Mutating a nanobody against a Zitchvirus minor tail protein

The starting design was a 124-residue nanobody that met its target, a Zitchvirus minor tail protein or one domain of it, with all three CDR loops and part of its framework.

Target: MMTPVTADEIAAFRKAGRGSELWWHAEYGAVPVRDPLPVGAVYLMPWDRAWFDQWGGDWSAAADQINGLLLAQGLIDDPDEADEAERIEP

Starting design: QVQLQESGGGLVQAGGSLKLSCTASGLILLFNQIGWFRQIARKKREFVASINNNTGDTNYLDSVKGRFIISRDDAKNTLYLQMNSLKPEDTAVYYCAATFSDGAILSEEDVLYWGQGTQVTVSS

Folding the sequences together gives this model.
Amino acid sequence: MMTPVTADEIAAFRKAGRGSELWWHAEYGAVPVRDPLPVGAVYLMPWDRAWFDQWGGDWSAAADQINGLLLAQGLIDDPDEADEAERIEP
Amino acid sequence: QVQLQESGGGLVQAGGSLKLSCTASGLILLFNQIGWFRQIARKKREFVASINNNTGDTNYLDSVKGRFIISRDDAKNTLYLQMNSLKPEDTAVYYCAATFSDGAILSEEDVLYWGQGTQVTVSS
Repeated sequence: MMTPVTADEIAAFRKAGRGSELWWHAEYGAVPVRDPLPVGAVYLMPWDRAWFDQWGGDWSAAADQINGLLLAQGLIDDPDEADEAERIEP
Repeated sequence: QVQLQESGGGLVQAGGSLKLSCTASGLILLFNQIGWFRQIARKKREFVASINNNTGDTNYLDSVKGRFIISRDDAKNTLYLQMNSLKPEDTAVYYCAATFSDGAILSEEDVLYWGQGTQVTVSS
């Protein structure tokens, strides 16, 4: 089961503010600090203003950066491969 | 909390090679700049090598150019430093270093997160 990080989750992380940390879970997606964390949560990064500022509010681009790394580590599946698997071949 | 951890240090003869690794508790490649510093005795830690994760640009201390190669492996969440043609003057504690700032990492004041350090000793 895969749950890519979404732009809305990045926006929520931004709102959570200094001192929060971003975690990722295969079922729940990206979550700012929650107590208790779900079993199997993977730590991604601390809250950092410079990291947010580079995106100029483009949270989809920020999510793409994180999802690229999750894909490289095998934690999520390539969405293009999932779409191809559903296609009917002649 | 981000934690950086180095490994791969040790004792080697001059002319030898070592490969250092750095891993992180979070995604190390989300930092804008990651790299290596070294500390000789009680001096400030000096810059050795870095990668800008946004541009792919690498930078090296002049005295290590052509001998040291910085690299990364996204799948393993790992930063490497391949150190070749080692000299006694390369003897130091080597630190993994990272920042979210997009500015160049040139001095220890630019670094936001440090590893614990790994000793490299090059004998004559």

Residues are numbered sequentially along each chain, without an antibody numbering scheme. All structures and binding outcomes here are computational predictions, and none came from an assay.

CDR1 lay against the target's Tyr43–Pro46 strand and the helix bearing Gln65, Ile66 and Leu69. CDR3 covered Met45, Pro46, Asp48 and Trp51, while CDR1 and CDR2 both reached Gln54. In the binder's framework, the backbones of Gln1 and Val2 hydrogen-bonded to target Glu21 and Tyr43 respectively, and Asp74 rested against target Leu69. Each variant was made from the best design so far, called the reference, and compared with it. Mutated residues always belong to the binder.

1. F100E replaced the CDR3 phenylalanine that lay against target Met45, Pro46, Asp48 and Trp51. The predicted binding outlook was strongly negative. The variant could not be placed reliably on the target. Glutamate probably suited this patch poorly, since it brought a charge to a largely nonpolar surface, beside the like charge of Asp48.

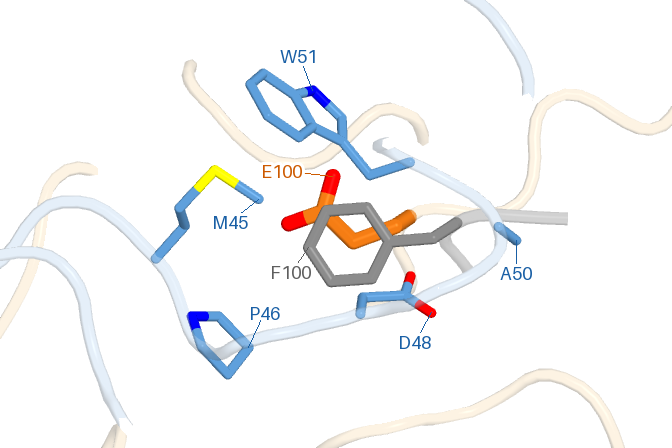
F100E near target Met45, Pro46, Asp48 and Trp51, with the old side chain gray, the new one orange and target residues blue. The close-ups each come from a single predicted structure, whose polar contacts are dashed; the text goes by what most predictions agree on, which may be fewer bonds.

2. L30S changed the CDR1 leucine that bridged target Met45 on the strand and Gln65, Ile66 and Leu69 on the helix. Introducing it lowered the predicted affinity sharply. No dependable binding arrangement emerged. Small, polar serine presumably could not fill the hydrophobic space between strand and helix.

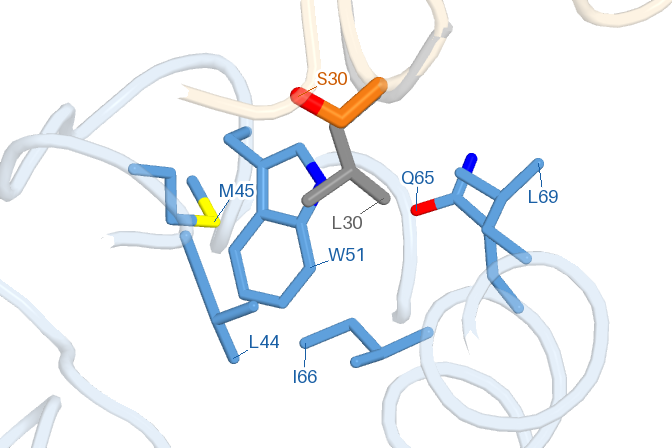
L30S laid onto the earlier design's pose, near target Met45, Gln65, Ile66 and Leu69.

3. L27H altered a CDR1 leucine that touched target Leu44 and Leu69 and formed a backbone-to-backbone hydrogen bond with Leu44. Carrying it, the binder was predicted to interact far more weakly than the reference. Its position became uncertain. Histidine retains the backbone groups for that bond, so the likelier problem was a flat, polar ring among leucines.

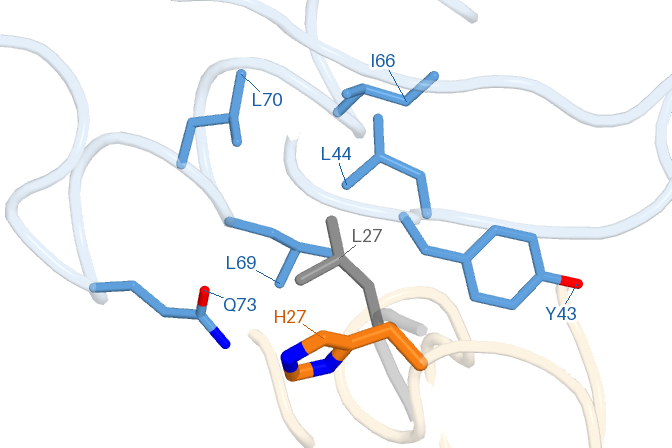
L27H near target Leu44, Leu69 and Leu70.

4. L27T and Y113L together replaced the leucine beside target Leu44 and Leu69 and the CDR3 tyrosine resting on target Pro46. The binder with both was predicted to underperform the reference badly. It had no well-defined placement. Both side chains became smaller, plausibly costing nonpolar contact, but their effects could not be separated.

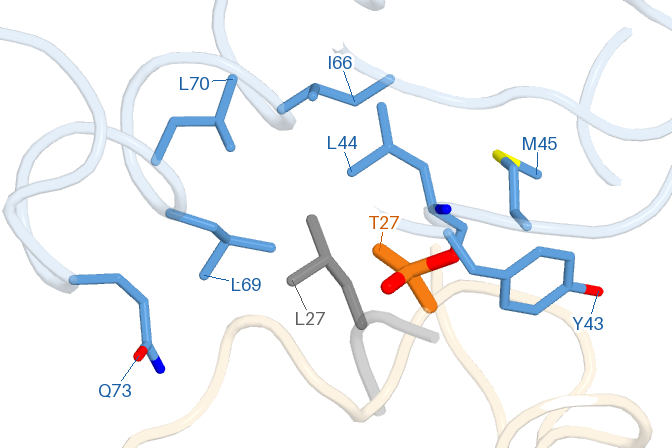
L27T near target Tyr43, Leu44 and Leu69.

5. Y113F removed only the hydroxyl from the tyrosine on target Pro46. Its predicted binding outlook was negative. The modelled position was unreliable even though the ring remained. Tyr113 had shown no hydrogen bond to the target, so the contacts did not explain the loss.

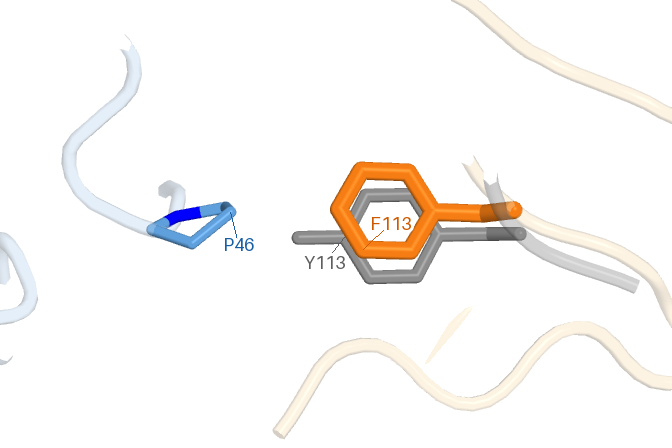
Y113F beside target Pro46.

6. L27V shortened the leucine against target Leu44 and Leu69, while L112F enlarged a CDR3 leucine that only grazed target Asp48. Introducing the pair greatly lowered the predicted affinity. The complex had no trustworthy geometry. Valine may have been too short to span the target leucines, although Phe112 could also have been responsible.

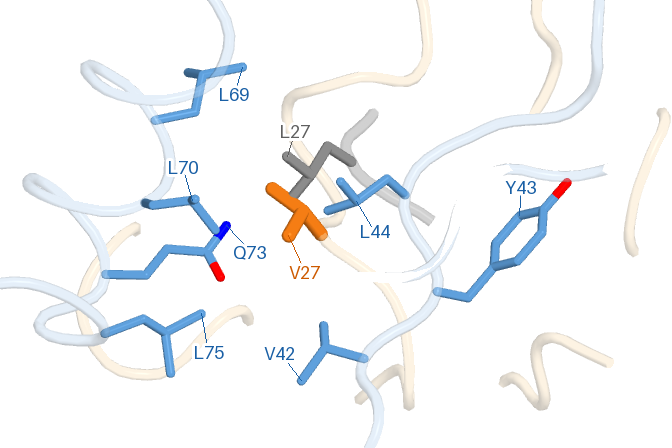
L27V near target Leu44, Leu69 and Leu70.

7. F100H put a different aromatic ring in place of the phenylalanine on target Met45, Pro46, Asp48 and Trp51. Carrying it, the binder formed a much weaker predicted interaction than the reference. It found no convincing position. Aromaticity alone seemed insufficient, perhaps because histidine is smaller and more polar.

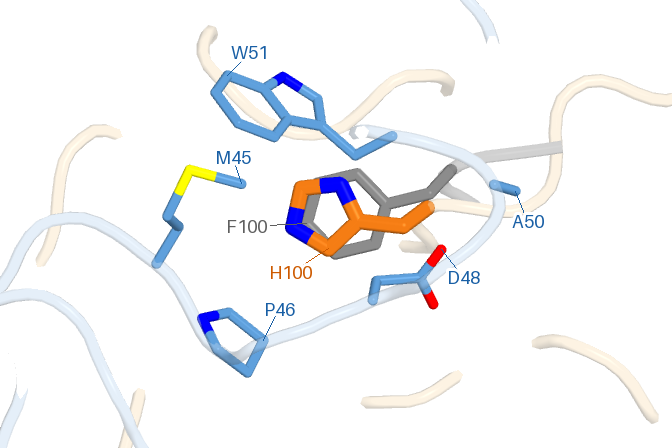
F100H near target Met45, Pro46, Asp48 and Trp51.

8. N32S shortened a CDR1 asparagine that hydrogen-bonded to target Gln54. The binder with N32S was predicted to outbind the reference, and replaced it. Ser32 lost the hydrogen bond and only brushed Gln54, so the contacts did not account for the gain. An exposed hydrogen bond can be worth little, because water offers both partners an alternative.

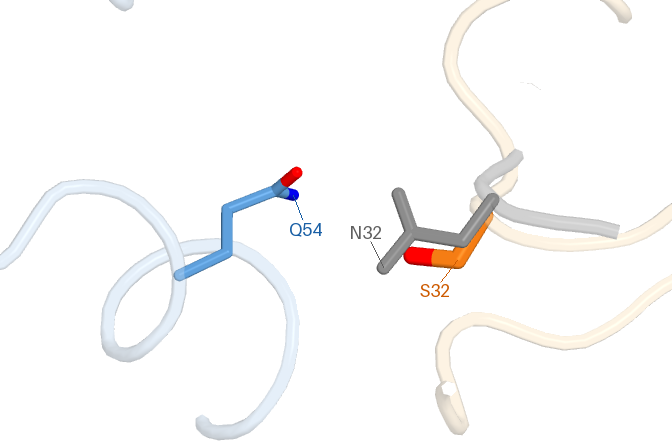
N32S beside target Gln54.

9. L29G removed the CDR1 side chain that leaned on target Leu69. The predicted binding outlook was strongly positive, and this variant, which retained N32S, became the reference. Gly29 made only faint contact with target Gln65 and Leu69. Elsewhere, binder Leu30 gained contact with target Leu44, and binder Ser25 settled against target Tyr43. Binder Val2 lost its packing against Tyr43. Glycine's small size and backbone freedom may have let CDR1 fit the strand more closely.

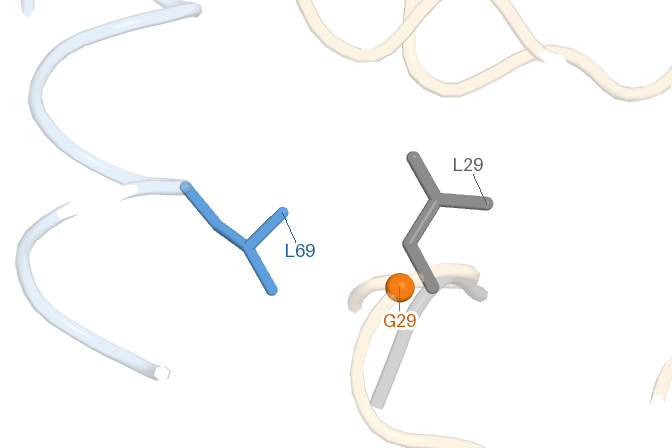
L29G beside target Leu69.

10. G26N added a side chain to a CDR1 glycine that skimmed target Tyr43 and Leu44, and L30H replaced the leucine among target Leu44, Met45, Gln65, Ile66 and Leu69. Introducing both lowered the predicted affinity steeply. The binder adopted a different pose, with His30 against target Leu37 and Asn26 just reaching target Pro38. Losing Leu30 was a plausible cause, given variant 2, but neither mutation was tested alone.

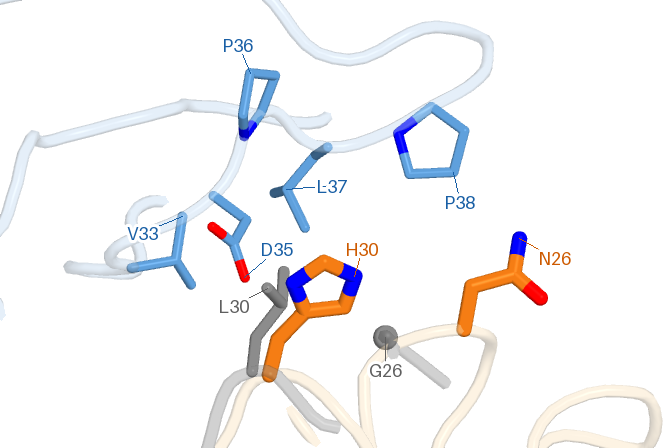
L30H and G26N near target Leu37 and Pro38, with the old binder laid onto the new pose.

11. G26E placed a long, acidic side chain on the glycine that lightly touched target Tyr43 and Leu44. Carrying it, the binder was expected to interact much more weakly than the reference. No reliable pose was found. Glutamate may have crowded the strand, or its charge may have been unwelcome on this acidic target.

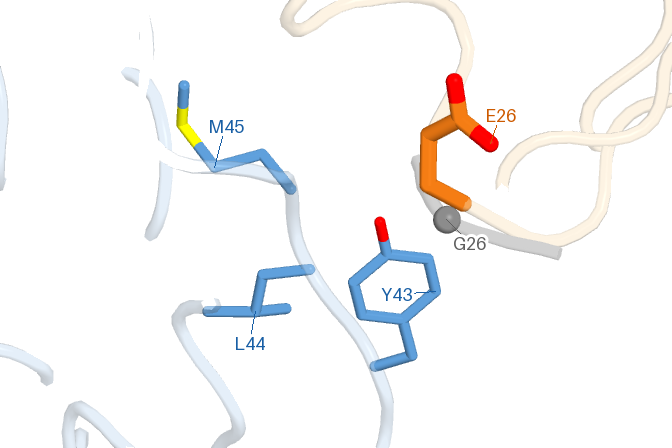
G26E near target Tyr43, Leu44 and Met45.

12. L30N exchanged the leucine among target Leu44, Met45, Gln65, Ile66 and Leu69 for an amide of similar size. The binder with L30N was predicted to fall far short of the reference. Its placement was unresolved. Together with the serine result, this suggested that the site needed nonpolar character as well as volume.

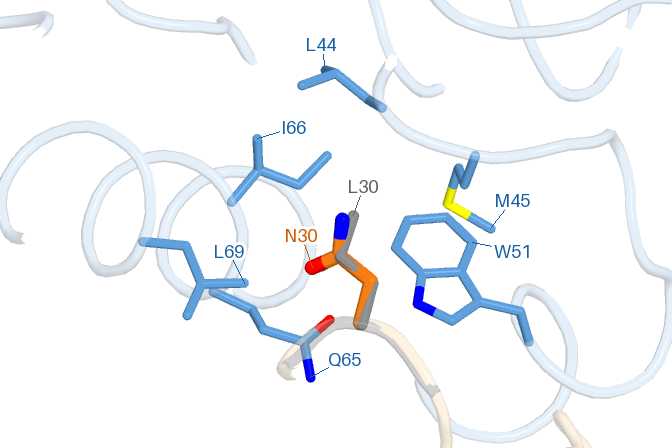
L30N laid onto the earlier design's pose, near target Leu44, Met45, Ile66 and Leu69.

13. L27I swapped the leucine at target Leu44 and Leu69 for its isomer, and L112F again replaced the leucine grazing target Asp48. The pair's predicted binding outlook was negative. Ile27 kept the backbone hydrogen bond and the contacts with both leucines, while Phe112 made no consistent target contact. Isoleucine seemed better tolerated than valine in variant 6, although the references differed. The contacts did not reveal which mutation caused the loss.

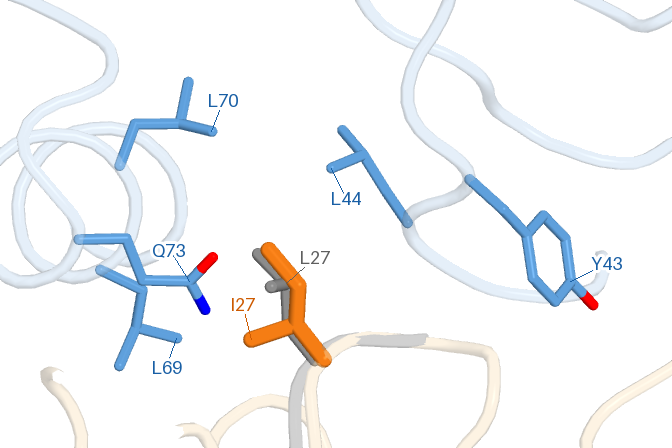
L27I near target Leu44, Leu69 and Leu70.

14. G26S changed the glycine skimming target Tyr43 and Leu44, and N54R changed the CDR2 asparagine hydrogen-bonded to target Gln54. Introducing them raised the predicted affinity, and both joined N32S and L29G in the reference. Ser26 lay against Tyr43, while Arg54 ran along Gln54 and hydrogen-bonded to the backbone of target Ala50. Binder Val2 lost its hydrogen bond to Tyr43, and binder Ser25 its contact there. Serine may have fitted where larger residues had not, and arginine's reach may have helped, but neither could be credited separately.

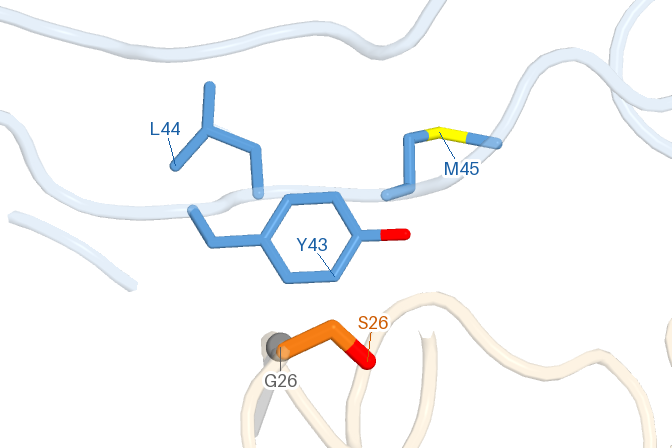
G26S near target Tyr43, Leu44 and Met45.

15. G29R replaced the glycine that brushed target Gln65 and Leu69, and R54I replaced the arginine engaging target Ala50 and Gln54. Carrying both, the binder formed a far weaker predicted interaction than the reference. Arg29 met Leu69, and binder Asp74 gained a backbone hydrogen bond to target Gln73. However, binder Leu30 lost target Leu44, and Ile54 scarcely reached Gln54 and made no bond to Ala50. Either renewed bulk at 29 or the lost polar contact could have mattered.

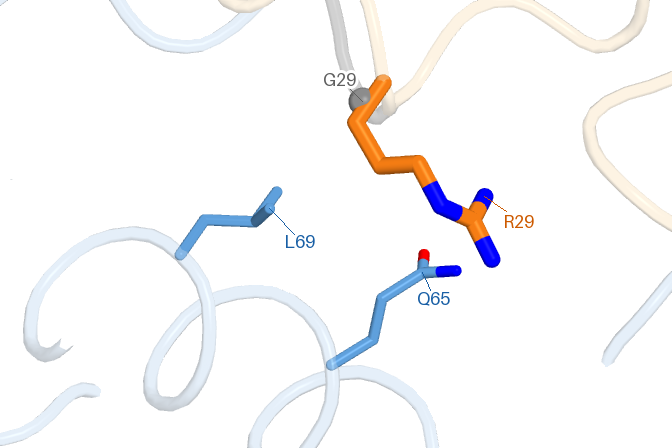
G29R near target Gln65 and Leu69.

16. R54K substituted another basic residue for the arginine at target Ala50 and Gln54, while F100G removed the ring on target Met45, Pro46, Asp48 and Trp51. The binder with both was predicted to underperform the reference by a wide margin. Lys54 hydrogen-bonded to Gln54 instead of Ala50, and Gly100 kept only a slight contact with Asp48. Earlier results made the missing ring the likelier cause, though lysine's share was unknown.

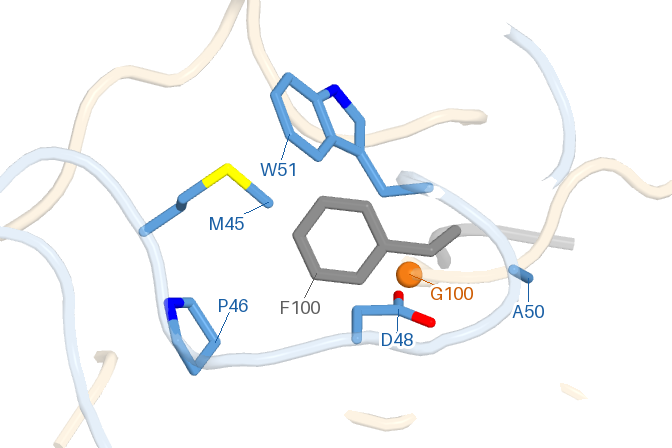
F100G near target Met45, Pro46, Asp48 and Trp51.

17. L27P replaced the leucine that bonded to the backbone of target Leu44 and touched Leu69, and S101R enlarged a CDR3 serine that grazed target Ala50. The predicted binding outlook was strongly negative. The binder shifted to another pose, with Pro27 on target Tyr28, and Arg101 against target Lys15 and Ala16, hydrogen-bonded to the Lys15 backbone. Proline lacks a backbone NH and restricts the loop, which could have disrupted pairing with the strand, but arginine may also have contributed.

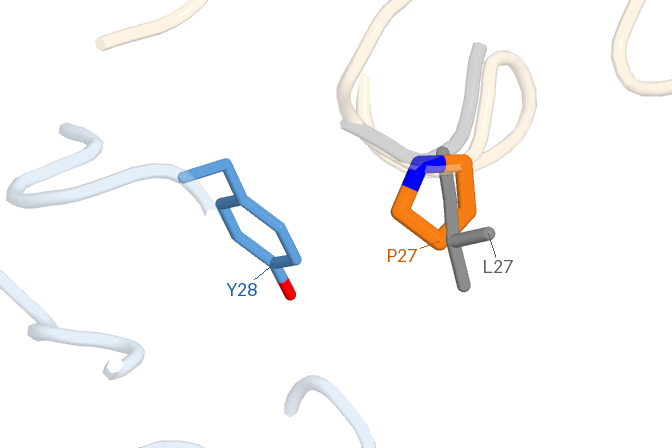
L27P beside target Tyr28, with the old binder laid onto the new pose.

18. F100M put a flexible, nonpolar chain in place of the ring on target Met45, Pro46, Asp48 and Trp51. Introducing it lowered the predicted affinity. Met100 retained Asp48 and Trp51 but lost Met45 and Pro46. The drop was milder than those for glutamate or histidine against an earlier reference, suggesting that hydrophobicity helped but a broad ring covered the patch better.

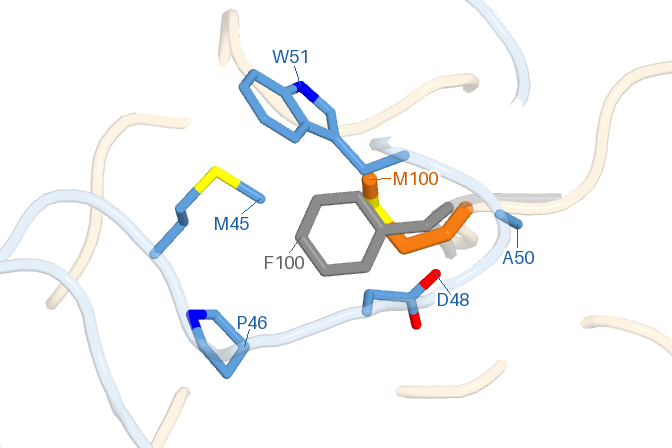
F100M near target Met45, Pro46, Asp48 and Trp51.

19. G29L restored the original leucine in place of the glycine lightly touching target Gln65 and Leu69. Carrying it, the binder was predicted to interact far more weakly than the reference. Leu29 regained its contact with Leu69, so the contacts alone did not explain the drop. This single reversal mirrored variant 9 and supported the inference that the loop benefited from glycine's size or flexibility.

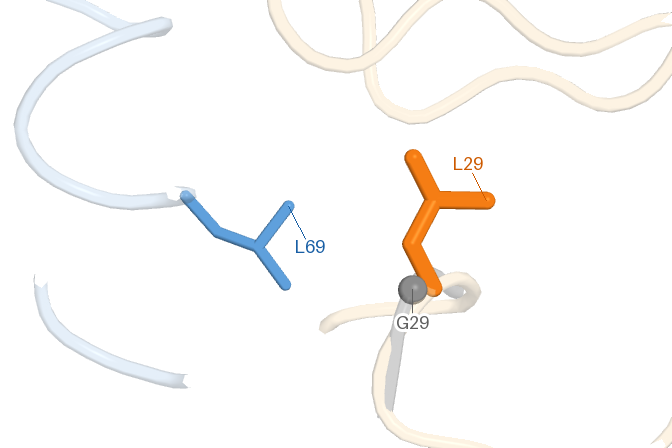
G29L beside target Leu69.

The best design overall was variant 14, carrying G26S, L29G, N32S and N54R. It was predicted to bind far better than the starting design, and its interface was modelled with confidence.

Final design: QVQLQESGGGLVQAGGSLKLSCTASSLIGLFSQIGWFRQIARKKREFVASINNRTGDTNYLDSVKGRFIISRDDAKNTLYLQMNSLKPEDTAVYYCAATFSDGAILSEEDVLYWGQGTQVTVSS

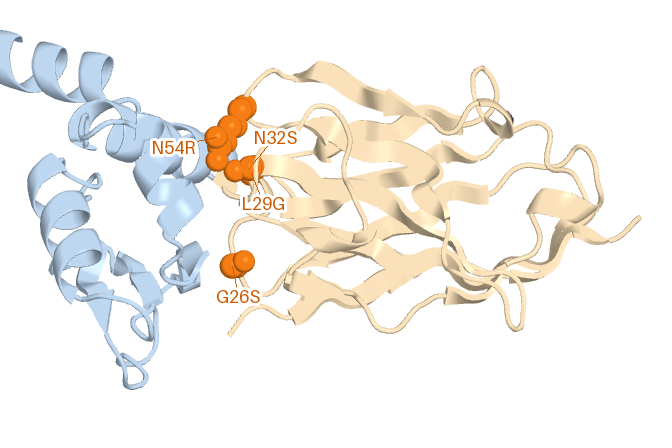
The whole final complex, with the target pale blue, the binder pale orange and side chains that differ from the start as orange spheres.

For this target, the predictions favored a nonpolar core at binder positions 27, 30 and 100. Leu27 paired its backbone with target Leu44 and touched Leu69, Leu30 filled the space between the target's strand and helix, and Phe100 covered target Met45, Pro46, Asp48 and Trp51. Around that core they favored glycine at 29, serine over asparagine at 32, and tyrosine over phenylalanine at 113. They also favored, as a pair, a small serine at 26 against target Tyr43 and a long arginine at 54 reaching the backbone of target Ala50.

The predictions argued against polar residues in the core, a smaller side chain at 100, glutamate at 26 and bulk at 29. Shorter residues or proline at 27, and phenylalanine at 112, also looked unpromising, though they appeared only in combinations. An extra contact was no guarantee of better predicted binding, since giving one up at 29 or 32 improved the design.